The target is a Bacteroidota protein annotated as containing a methionyl/leucyl tRNA synthetase domain, and the sequence used here may be just one domain of it.

Target sequence: MKKQIILNVACPVCQKSLMNEEVKINGLPSVELNIRSEENKKGTVYLCAAYECFEHQKDMAVEQGEIVGFCCPSCHSELLTRETCRICDAPMVNLGLKSGGFVKICSRFGCFNHYLSMSDLEAEYHRSHVQ

The site brings together the target's N-terminal residues Met1 to Ile5, a loop from Ala50 to Phe54, Arg86, and a stretch that starts at Phe112 and runs into a helix carrying Met118, Leu121, Glu122 and Tyr125. The binder is a 75-residue miniprotein with four helices.

Starting binder sequence: QFDFNLEFDDEDERLFFRGMERFKEEIRRAREQGEQSQRLQQLEQIEQEIKFSEILYAIRNGMSFIEAFDLRRAQ

Folding the sequences together gives this model.
């Protein structure tokens, strides 16, 4: 079996897990977040937990290129930050890692730029593949 | 570029950790030369921004993480 880097993320505000075991993407628990469109319609997105996997499911239509708001499903905190995407200048979302770092995700639909520092990537790999 | 299949095998894993160790040593050496060196700033940017796809490209093509990062930005 080929190895993947599988993320386990939590809300950076309330620390509750964002992993959803009932909605699977590529056989992995999804990352569940609430989203809000530019027209203020609300819905849910389920992201692939494998790092740099861009597959997702959502329960509402989002236009290509639209910036969406992101909120924790449990505490309802807004998760957009003041940091901007280097590709498209949209606000970035931080999701918490057990290592104490963050995975960062672009809030623009269709961009999907996201990254993890090399230190956090290494820590997540060890968490996924070592006792 | 839009290939989500970023899986790696045991050889990729070995090269990944060897490349990580080499990159960490580069940062350590740059810090010994001074906190404000242009080299240190470049390395810290790479550490924060390099993508897993760039790391895989580097190890599969026998280049440093620095070279792979710079190549992708030049395109």
């Amino acid at each position: 079996m080929k190895k993947q880097i599988i993320l386990n993320v939590a809300c950076p505000v309330c620390q509750k897990s964002l992993m959803n075991e009932e909605v699977k993407i590529n056989g992995l628990p999804s990352v569940e977040l609430n989203i809000r469109s530019e027209e203020n319609k609300k819905g849910t997105v389920y992201l692939c937990a494998a790092y740099e996997c861009f597959e997702h499911q959502k329960d509402m239509a989002v236009e290509q290129g639209e910036i969406v708001g992101f909120c924790c499903p449990s505490c309802h905190s807004e998760l957009l930050t003041r940091e901007t995407c280097r590709i498209c200048d949209a606000p970035m979302v931080n999701l918490g890692l057990k290592s104490g770092g963050f995975v960062k995700i672009c809030s623009r639909f269709g961009c999907f730029n996201h990254y993890l520092s090399m230190s956090d990537l290494e820590a997540e790999y060890h968490r996924s593949h070592v006792q | 570029q839009f290939d989500f299949n970023l899986e790696f095998d045991d050889e990729d894993e070995r090269l990944f950790f060897r490349g990580m160790e080499r990159f960490k040593e580069e940062i350590r050496r740059a810090r010994e030369q001074g906190e404000q060196s242009q080299r240190l700033q470049q390395l810290e940017q790479i550490e924060q921004e390099i993508k897993f796809s760039e790391i895989l490209y580097a190890i599969r093509n026998g280049m440093s993480f620095i070279e792979a990062f710079d190549l992708r930005r030049a395109q």

Every structure and every effect on binding described here is a computed judgment of a modelled interface, with nothing measured. Each design makes its replacements in the best binder so far, the incumbent, and is compared with it. Replaced residues always belong to the binder.

## Design 1: Glu49 and Lys51

Glu49 to Asp shortens a helix 2 residue that packs and forms a salt bridge with target Arg86. Lys51 to His changes a loop residue that rests on target Glu52 and hydrogen bonds to target Asn113 and the His114 backbone. The result is a poorer predicted binder, with no reliable bound pose. The shorter side chains may fall short of their partners, but either replacement could be responsible.

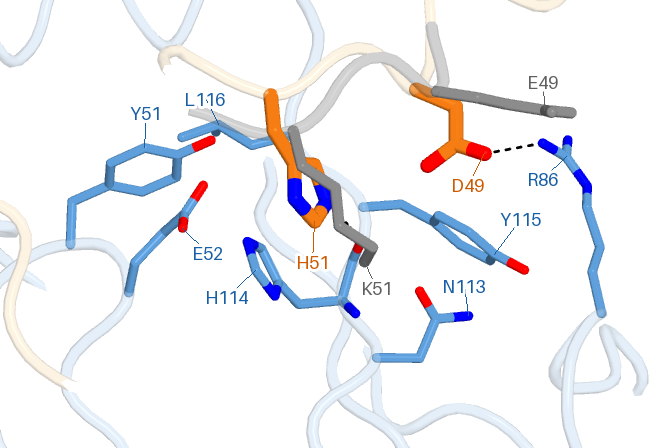
Glu49 to Asp and Lys51 to His near target Arg86, Glu52, Asn113 and His114, with old side chains gray, new ones orange and target residues blue. In every panel, a dashed line is a polar contact in that particular model; the description keeps to bonds found in a majority of the models.

## Design 2: Glu7

Glu7 to Ser trims a residue in the N-terminal loop that lies against target Lys2 and Gln4. The replacement is predicted to be deleterious, and the complex cannot be modelled with confidence. In this setting, the long acidic side chain may help hold the loop beside the target's lysines.

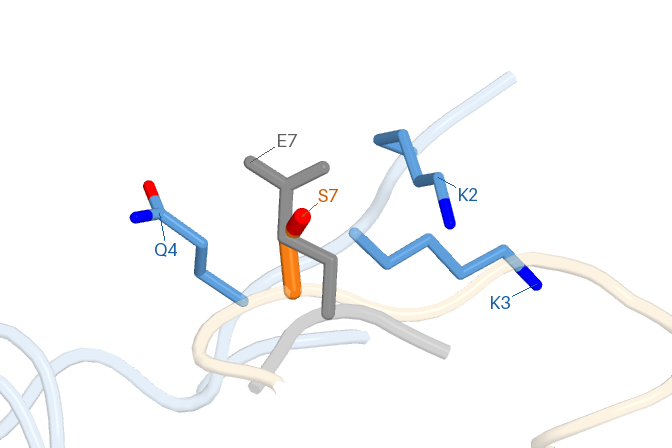
Glu7 to Ser beside target Lys2, Lys3 and Gln4.

## Design 3: Glu21 and Phe52

Glu21 to Arg reverses a helix 1 charge that sits close to the like charge of target Glu122. Phe52 to Leu alters a helix 3 residue that packs against target Ile5, Tyr51 and Glu52, with a backbone hydrogen bond to the last. The pair is computed to be favorable, and this design becomes the incumbent.

Arg21 makes no lasting target contact, and Leu52 keeps the phenylalanine's partners. Binder Lys51 now packs on target His114, while binder Asp10 loses a salt bridge to target Lys3. Relief of charge repulsion is a plausible explanation, though leucine may also fit better.

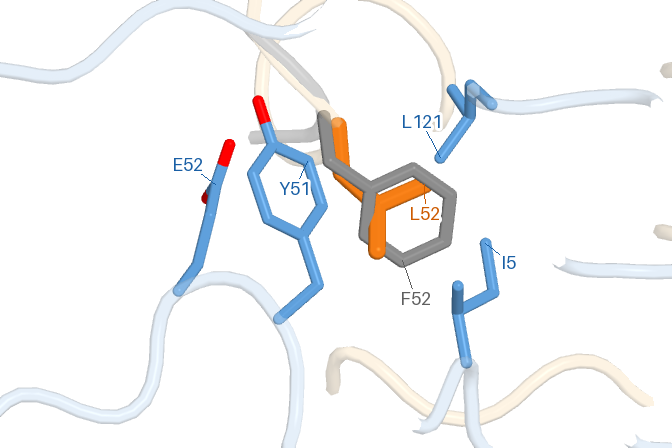
Phe52 to Leu among target Ile5, Tyr51, Glu52 and Leu121.

## Design 4: Phe17

Phe17 to Tyr adds a hydroxyl to a helix 1 ring that lies against target Glu122, Tyr125 and His126. This design is a much poorer predicted binder and has no dependable pose. The ring may sit too snugly for an extra atom, or the hydroxyl may be buried without a partner.

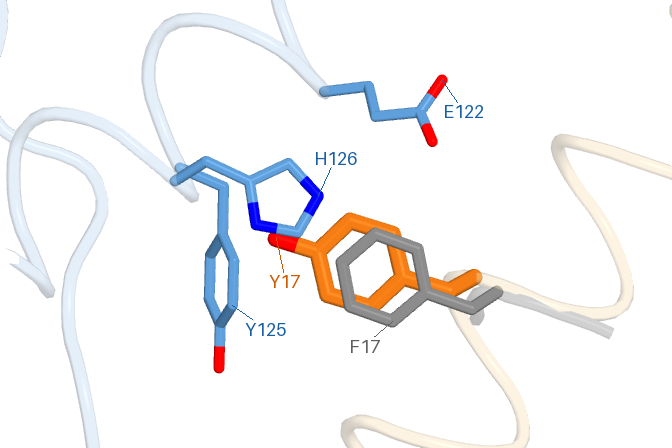
Phe17 to Tyr, overlaid on the earlier pose, with target Glu122, Tyr125 and His126.

## Design 5: Gln48 and Asp70

Gln48 to Arg changes a helix 2 residue that only grazes target Tyr115, Leu116 and Ser117. Asp70 to Glu lengthens a helix 4 residue with no regular target contact. Together they are predicted to be neutral, so the incumbent stays. Arg48 grazes the same residues and Glu70 remains clear of the target, suggesting that neither side chain matters much here.

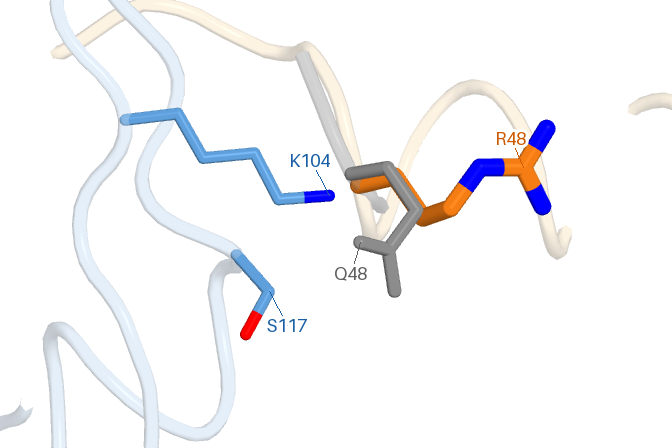
Gln48 to Arg with target Lys104 and Ser117.

## Design 6: Phe8, Gln48 and Glu49

Phe8 to Glu puts a charge on a loop residue that packs on target Ile5 and Tyr125 and pairs its backbone with that of target Lys3. Gln48 to Arg again alters the edge of the site, and Glu49 to Gln neutralizes a residue that now touches target Tyr115 as well as Arg86. The combination is computed to be strongly unfavorable, leaving no trustworthy pose. Since Arg48 is tolerated in design 5, suspicion falls on the lost aromatic packing, the lost salt bridge to target Arg86, or both.

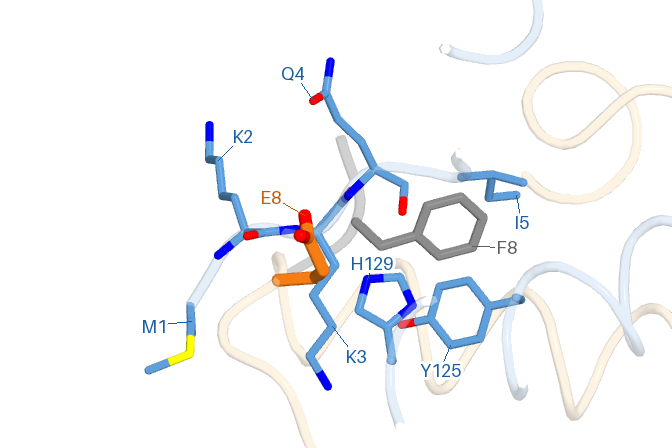
Phe8 to Glu, overlaid on the earlier pose, near target Lys3, Ile5 and Tyr125.

## Design 7: Gln45 and Leu52

Gln45 to Arg places a positive charge on helix 2 where glutamine just brushes target Arg86. Leu52 to Phe restores the original ring against target Ile5, Tyr51 and Glu52. The outcome is a poorer predicted binder.

Arg45 packs against target Arg86, bringing like charges together, and Phe52 trades packing on target Glu52 for Leu121. Binder Asp10 regains its salt bridge, and binder Lys51 stops packing on target His114. Repulsion between the arginines is a likely cost, but the ring may contribute too.

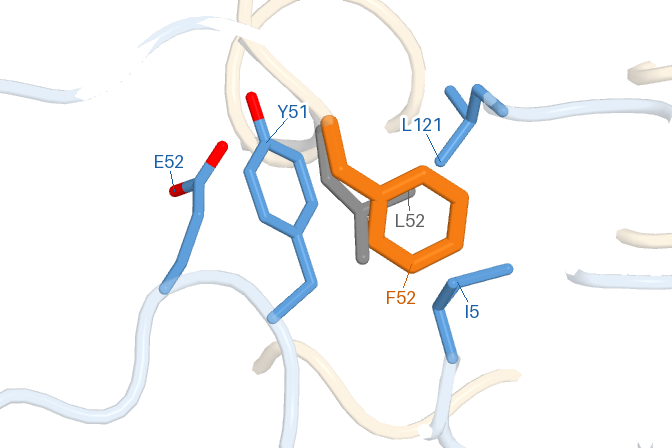
Leu52 to Phe among target Ile5, Tyr51, Glu52 and Leu121.

## Design 8: Leu52

Leu52 to Gly removes the side chain that contacts target Ile5, Tyr51 and Glu52. This is predicted to be deleterious, and no confident pose emerges. Glycine probably leaves a hydrophobic patch uncovered, and its flexibility may also loosen helix 3.

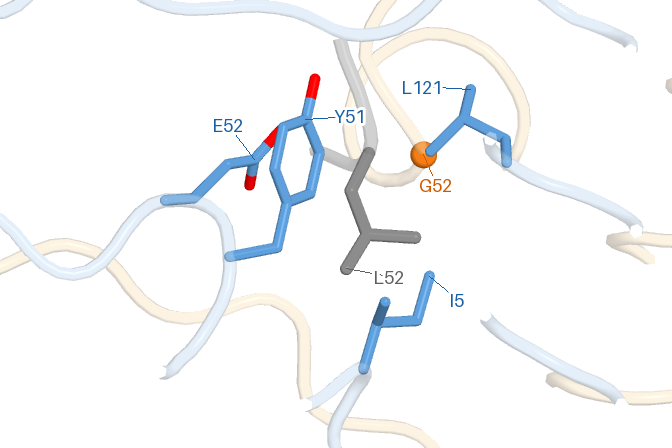
Leu52 to Gly beside target Ile5, Tyr51 and Glu52.

## Design 9: Leu6, Glu7 and Phe16

Leu6 to Asn makes a loop residue polar where it packs on target Glu52. Glu7 to Ser shortens its neighbor, which lies along target Lys2, Lys3 and Gln4. Phe16 to Leu removes a helix 1 ring that touches target Leu121. This design is a better predicted binder, and all three replacements pass into the new incumbent.

Asn6 still packs on target Glu52 and adds hydrogen bonds to target Gln4 and the Tyr51 backbone. Ser7 makes only glancing contact, and Leu16 makes none consistently. Binder Phe8 gains packing on target Lys3 and Gln4, and binder Asp10 bridges to Lys3 again, while binder Phe17 and Leu52 lose packing on target His126 and Glu52, respectively. The asparagine's hydrogen bonds are an appealing explanation, but are not tested alone. Ser7, predicted to be deleterious by itself, is evidently acceptable in this company.

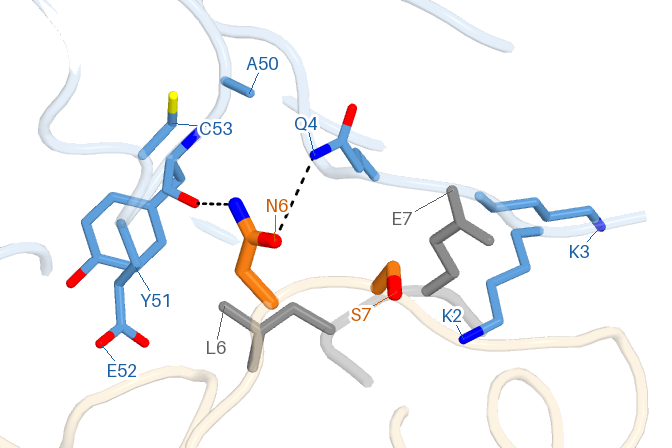
Leu6 to Asn and Glu7 to Ser near target Lys2, Gln4, Tyr51 and Glu52.

## Design 10: Asp12

Asp12 to Glu lengthens a helix 1 residue that has no stable contact with the target. The replacement is predicted to be beneficial and is carried forward. Glu12 just reaches target Lys2, binder Phe2 picks up target Gln4, and binder Leu52 loses a contact with target Leu121. The extra methylene probably brings the negative charge nearer the lysine, although the contact is faint in this model.

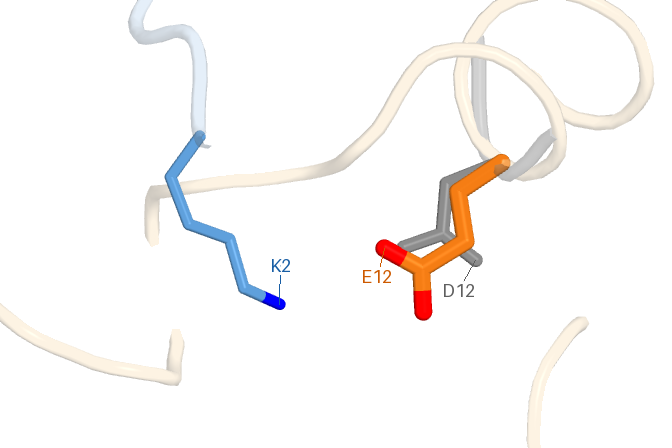
Asp12 to Glu near target Lys2.

## Design 11: Lys51 and Ile55

Lys51 to Gly removes the loop side chain at a position that hydrogen bonds to target Asn113 and His114. Ile55 to Met changes a helix 3 residue that skims target Leu121. The pair is computed to be favorable, giving a new incumbent.

Gly51 only brushes target Tyr51, Glu52 and His114, and Met55 lightly touches target Met118 and Leu121. The larger change lies elsewhere: binder Phe4 now packs on target Glu52, Phe54 and Phe112. Binder Phe2 and Glu13 lose packing on target Gln4 and Lys3, respectively. Removing the lysine may make room for Phe4, though the effects of the two replacements cannot be separated.

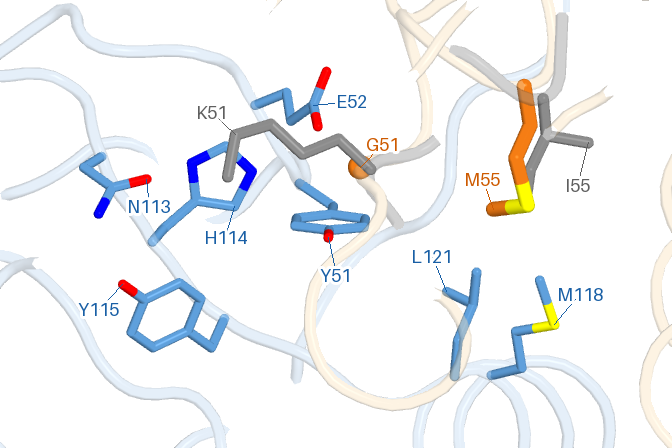
Lys51 to Gly and Ile55 to Met near target Glu52, His114, Met118 and Leu121.

## Design 12: Asn6 and Glu13

Asn6 to Tyr enlarges the residue that hydrogen bonds to target Gln4 and Tyr51. Glu13 to Asp shortens a helix 1 residue that forms a salt bridge with target Lys3 and both packs on and hydrogen bonds to target Tyr125. Together they are predicted to be strongly deleterious.

Tyr6 packs on target Gln4, Ala50, Glu52 and Cys53 but forms neither of asparagine's hydrogen bonds. Asp13 keeps the salt bridge and hydrogen bond, but packs on target Lys3 instead of Tyr125. A salt bridge that the incumbent makes between binder Glu12 and target Lys2 also disappears. Added bulk seems a poor substitute for these polar contacts.

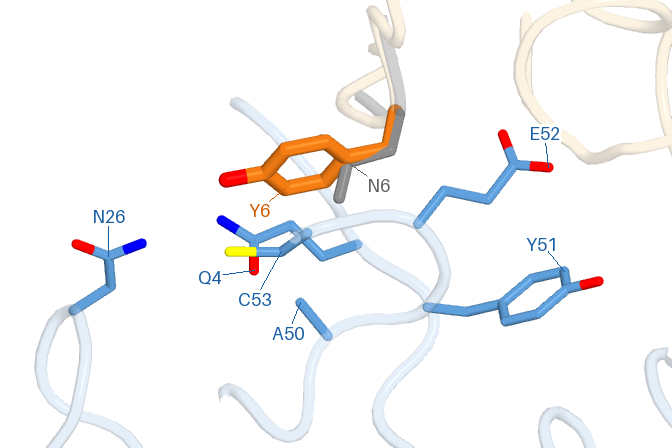
Asn6 to Tyr among target Gln4, Ala50, Tyr51, Glu52 and Cys53.

## Design 13: Ile50

Ile50 to Ala shrinks a loop residue that packs on target Met118. This is computed to be unfavorable. Ala50 still touches that methionine and gains backbone hydrogen bonds with target Tyr51 and Leu116, while binder Gln48 pairs its backbone with target Ser117. However, binder Phe4 loses its packing on target Glu52, Phe54 and Phe112. The loop appears to resettle at the expense of nonpolar contact.

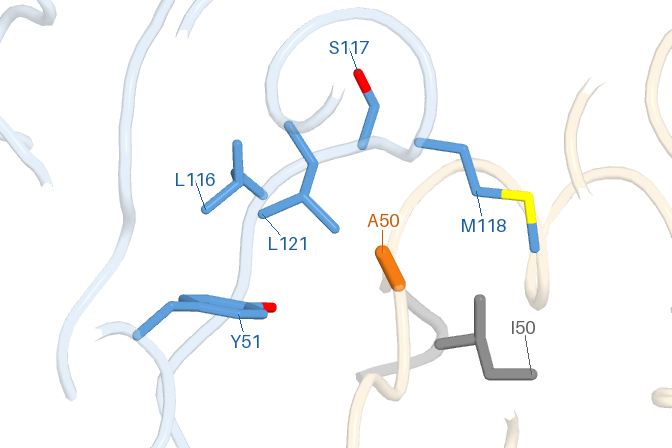
Ile50 to Ala near target Tyr51, Leu116, Ser117 and Met118.

## Design 14: Gln36

Gln36 to Asp adds a charge to a loop residue with no persistent target contact. The replacement is predicted to be neutral and is not kept. Asp36 also stays out of the interface, which probably explains the indifference.

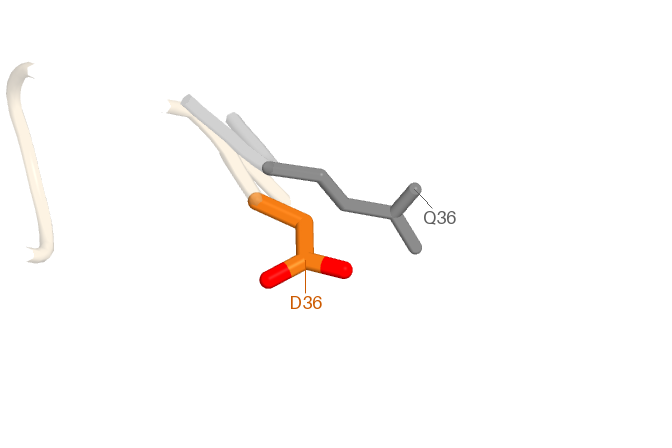
Gln36 to Asp, with no target residue close enough to draw.

## Design 15: Glu13

Glu13 to His removes the negative charge from the residue linking target Lys3 and Tyr125. A much poorer predicted binder results. His13 preserves the packing and hydrogen bond with target Tyr125, but the salt bridge to Lys3 is gone, as is the one from binder Glu12 to target Lys2. This suggests that the charge matters. Design 12 hints that length may matter too, although its second replacement clouds the comparison.

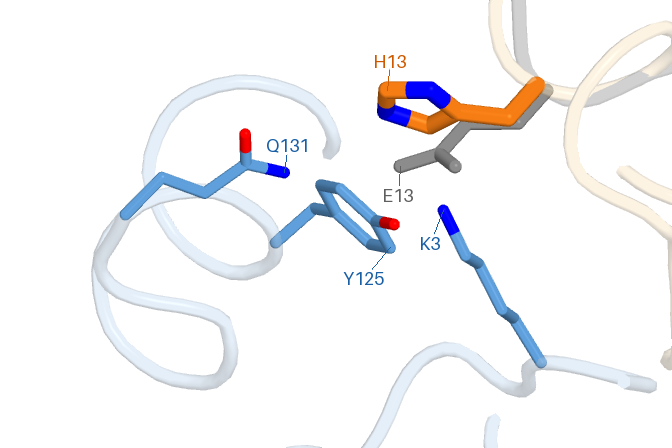
Glu13 to His with target Lys3, Tyr125 and Gln131.

## Design 16: Ile50

Ile50 to Thr puts a smaller, polar branched side chain where isoleucine rests on target Met118. The replacement is predicted to be deleterious.

Thr50 hydrogen bonds to the target backbone from Leu116 to Met118 and packs on target Ser117, Met118 and Leu121. Yet binder Glu47 loses a hydrogen bond to that methionine's backbone, binder Phe65 loses its packing there, and binder Glu54 comes near the like charge of target Glu52. As with alanine, the new hydrogen bonds apparently fail to repay what shifts elsewhere.

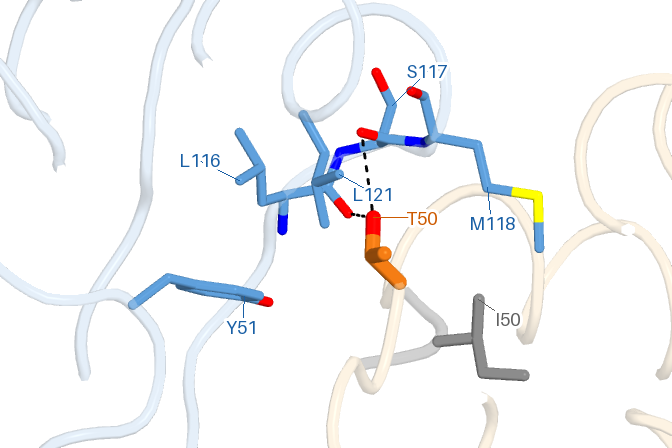
Ile50 to Thr near target Leu116, Ser117, Met118 and Leu121.

## Design 17: Phe17 and Leu52

Phe17 to Asp swaps the ring on target Glu122 and Tyr125 for a small acid. Leu52 to Ala cuts back the side chain on target Ile5, Tyr51 and Glu52. The pair is computed to be highly unfavorable, and no credible pose is found. Both replacements remove hydrophobic surface, and Asp17 may also repel target Glu122. Their individual shares are unknown.

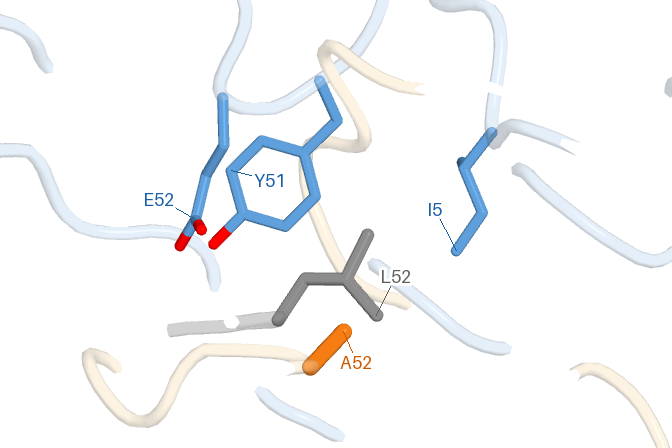
Leu52 to Ala, overlaid on the earlier pose, with target Ile5, Tyr51 and Glu52.

## Design 18: Asn6, Gln45 and Leu52

Asn6 to Phe removes the amide at the position bonded to target Gln4 and Tyr51. Gln45 to Leu changes the residue that brushes target Arg86, and Leu52 to Phe enlarges the one against target Ile5, Tyr51 and Glu52. This design is a far poorer predicted binder, without a reliable pose. Lost hydrogen bonds and crowding by two nearby rings are plausible causes, but neither is isolated.

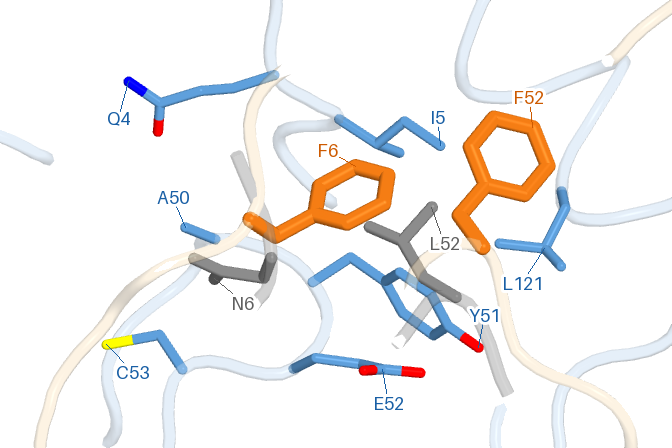
Asn6 to Phe and Leu52 to Phe around target Gln4, Ile5, Tyr51 and Glu52.

## Design 19: Asp10

Asp10 to Ser removes a helix 1 charge that forms a salt bridge with target Lys3. The effect is predicted to be neutral, and the incumbent is retained. Ser10 scarcely contacts the lysine, so this bridge seems dispensable, perhaps because binder Glu13 pairs with the same residue.

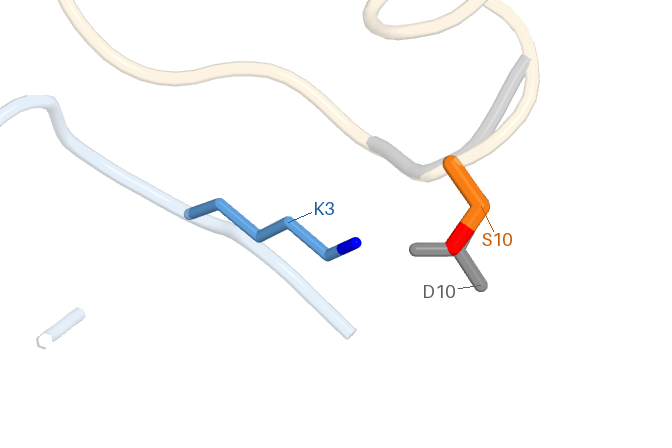
Asp10 to Ser beside target Lys3.

## What the target wants from a binder

The best overall is design 11, a far better predicted binder than the start, with a confidently modelled interface. It carries Leu6 to Asn, Glu7 to Ser, Asp12 to Glu, Phe16 to Leu, Glu21 to Arg, Lys51 to Gly, Phe52 to Leu and Ile55 to Met.

Final binder sequence: QFDFNNSFDDEEERLLFRGMRRFKEEIRRAREQGEQSQRLQQLEQIEQEIGLSEMLYAIRNGMSFIEAFDLRRAQ

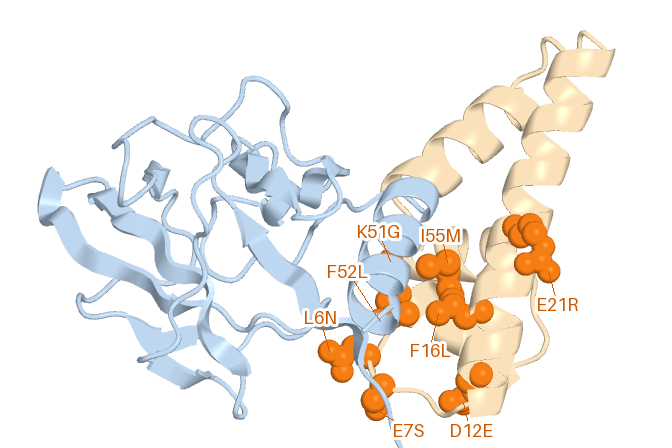
The whole final complex, with the target pale blue, the binder pale orange and side chains that differ from the start shown as orange spheres.

The predictions favor hydrophobic side chains at a few anchoring positions: binder Phe17 against target Tyr125, Ile50 against target Met118, and Leu52 against target Ile5 and Tyr51. Binder Phe4 on target Phe54 and Phe112, and binder Phe8 on target Ile5, extend this packing, with less direct evidence. Binder Met20, Phe23, Glu47 and Phe65 also surround target Met118 but are never varied.

Around these anchors, the predictions favor glutamates at binder positions 12 and 13 for target Lys2 and Lys3. Designs that change more than one residue also point to asparagine at binder position 6, Glu49 facing target Arg86, and room at binder position 51. Binder positions 10, 36, 48 and 70 tolerate the replacements tried.

The predictions argue against shrinking the anchors or making them polar, even by one hydroxyl on binder Phe17, and against removing the charge at binder position 13. More tentatively, they discourage aromatic rings at binder position 6 and like charges beside target Arg86 or Glu122.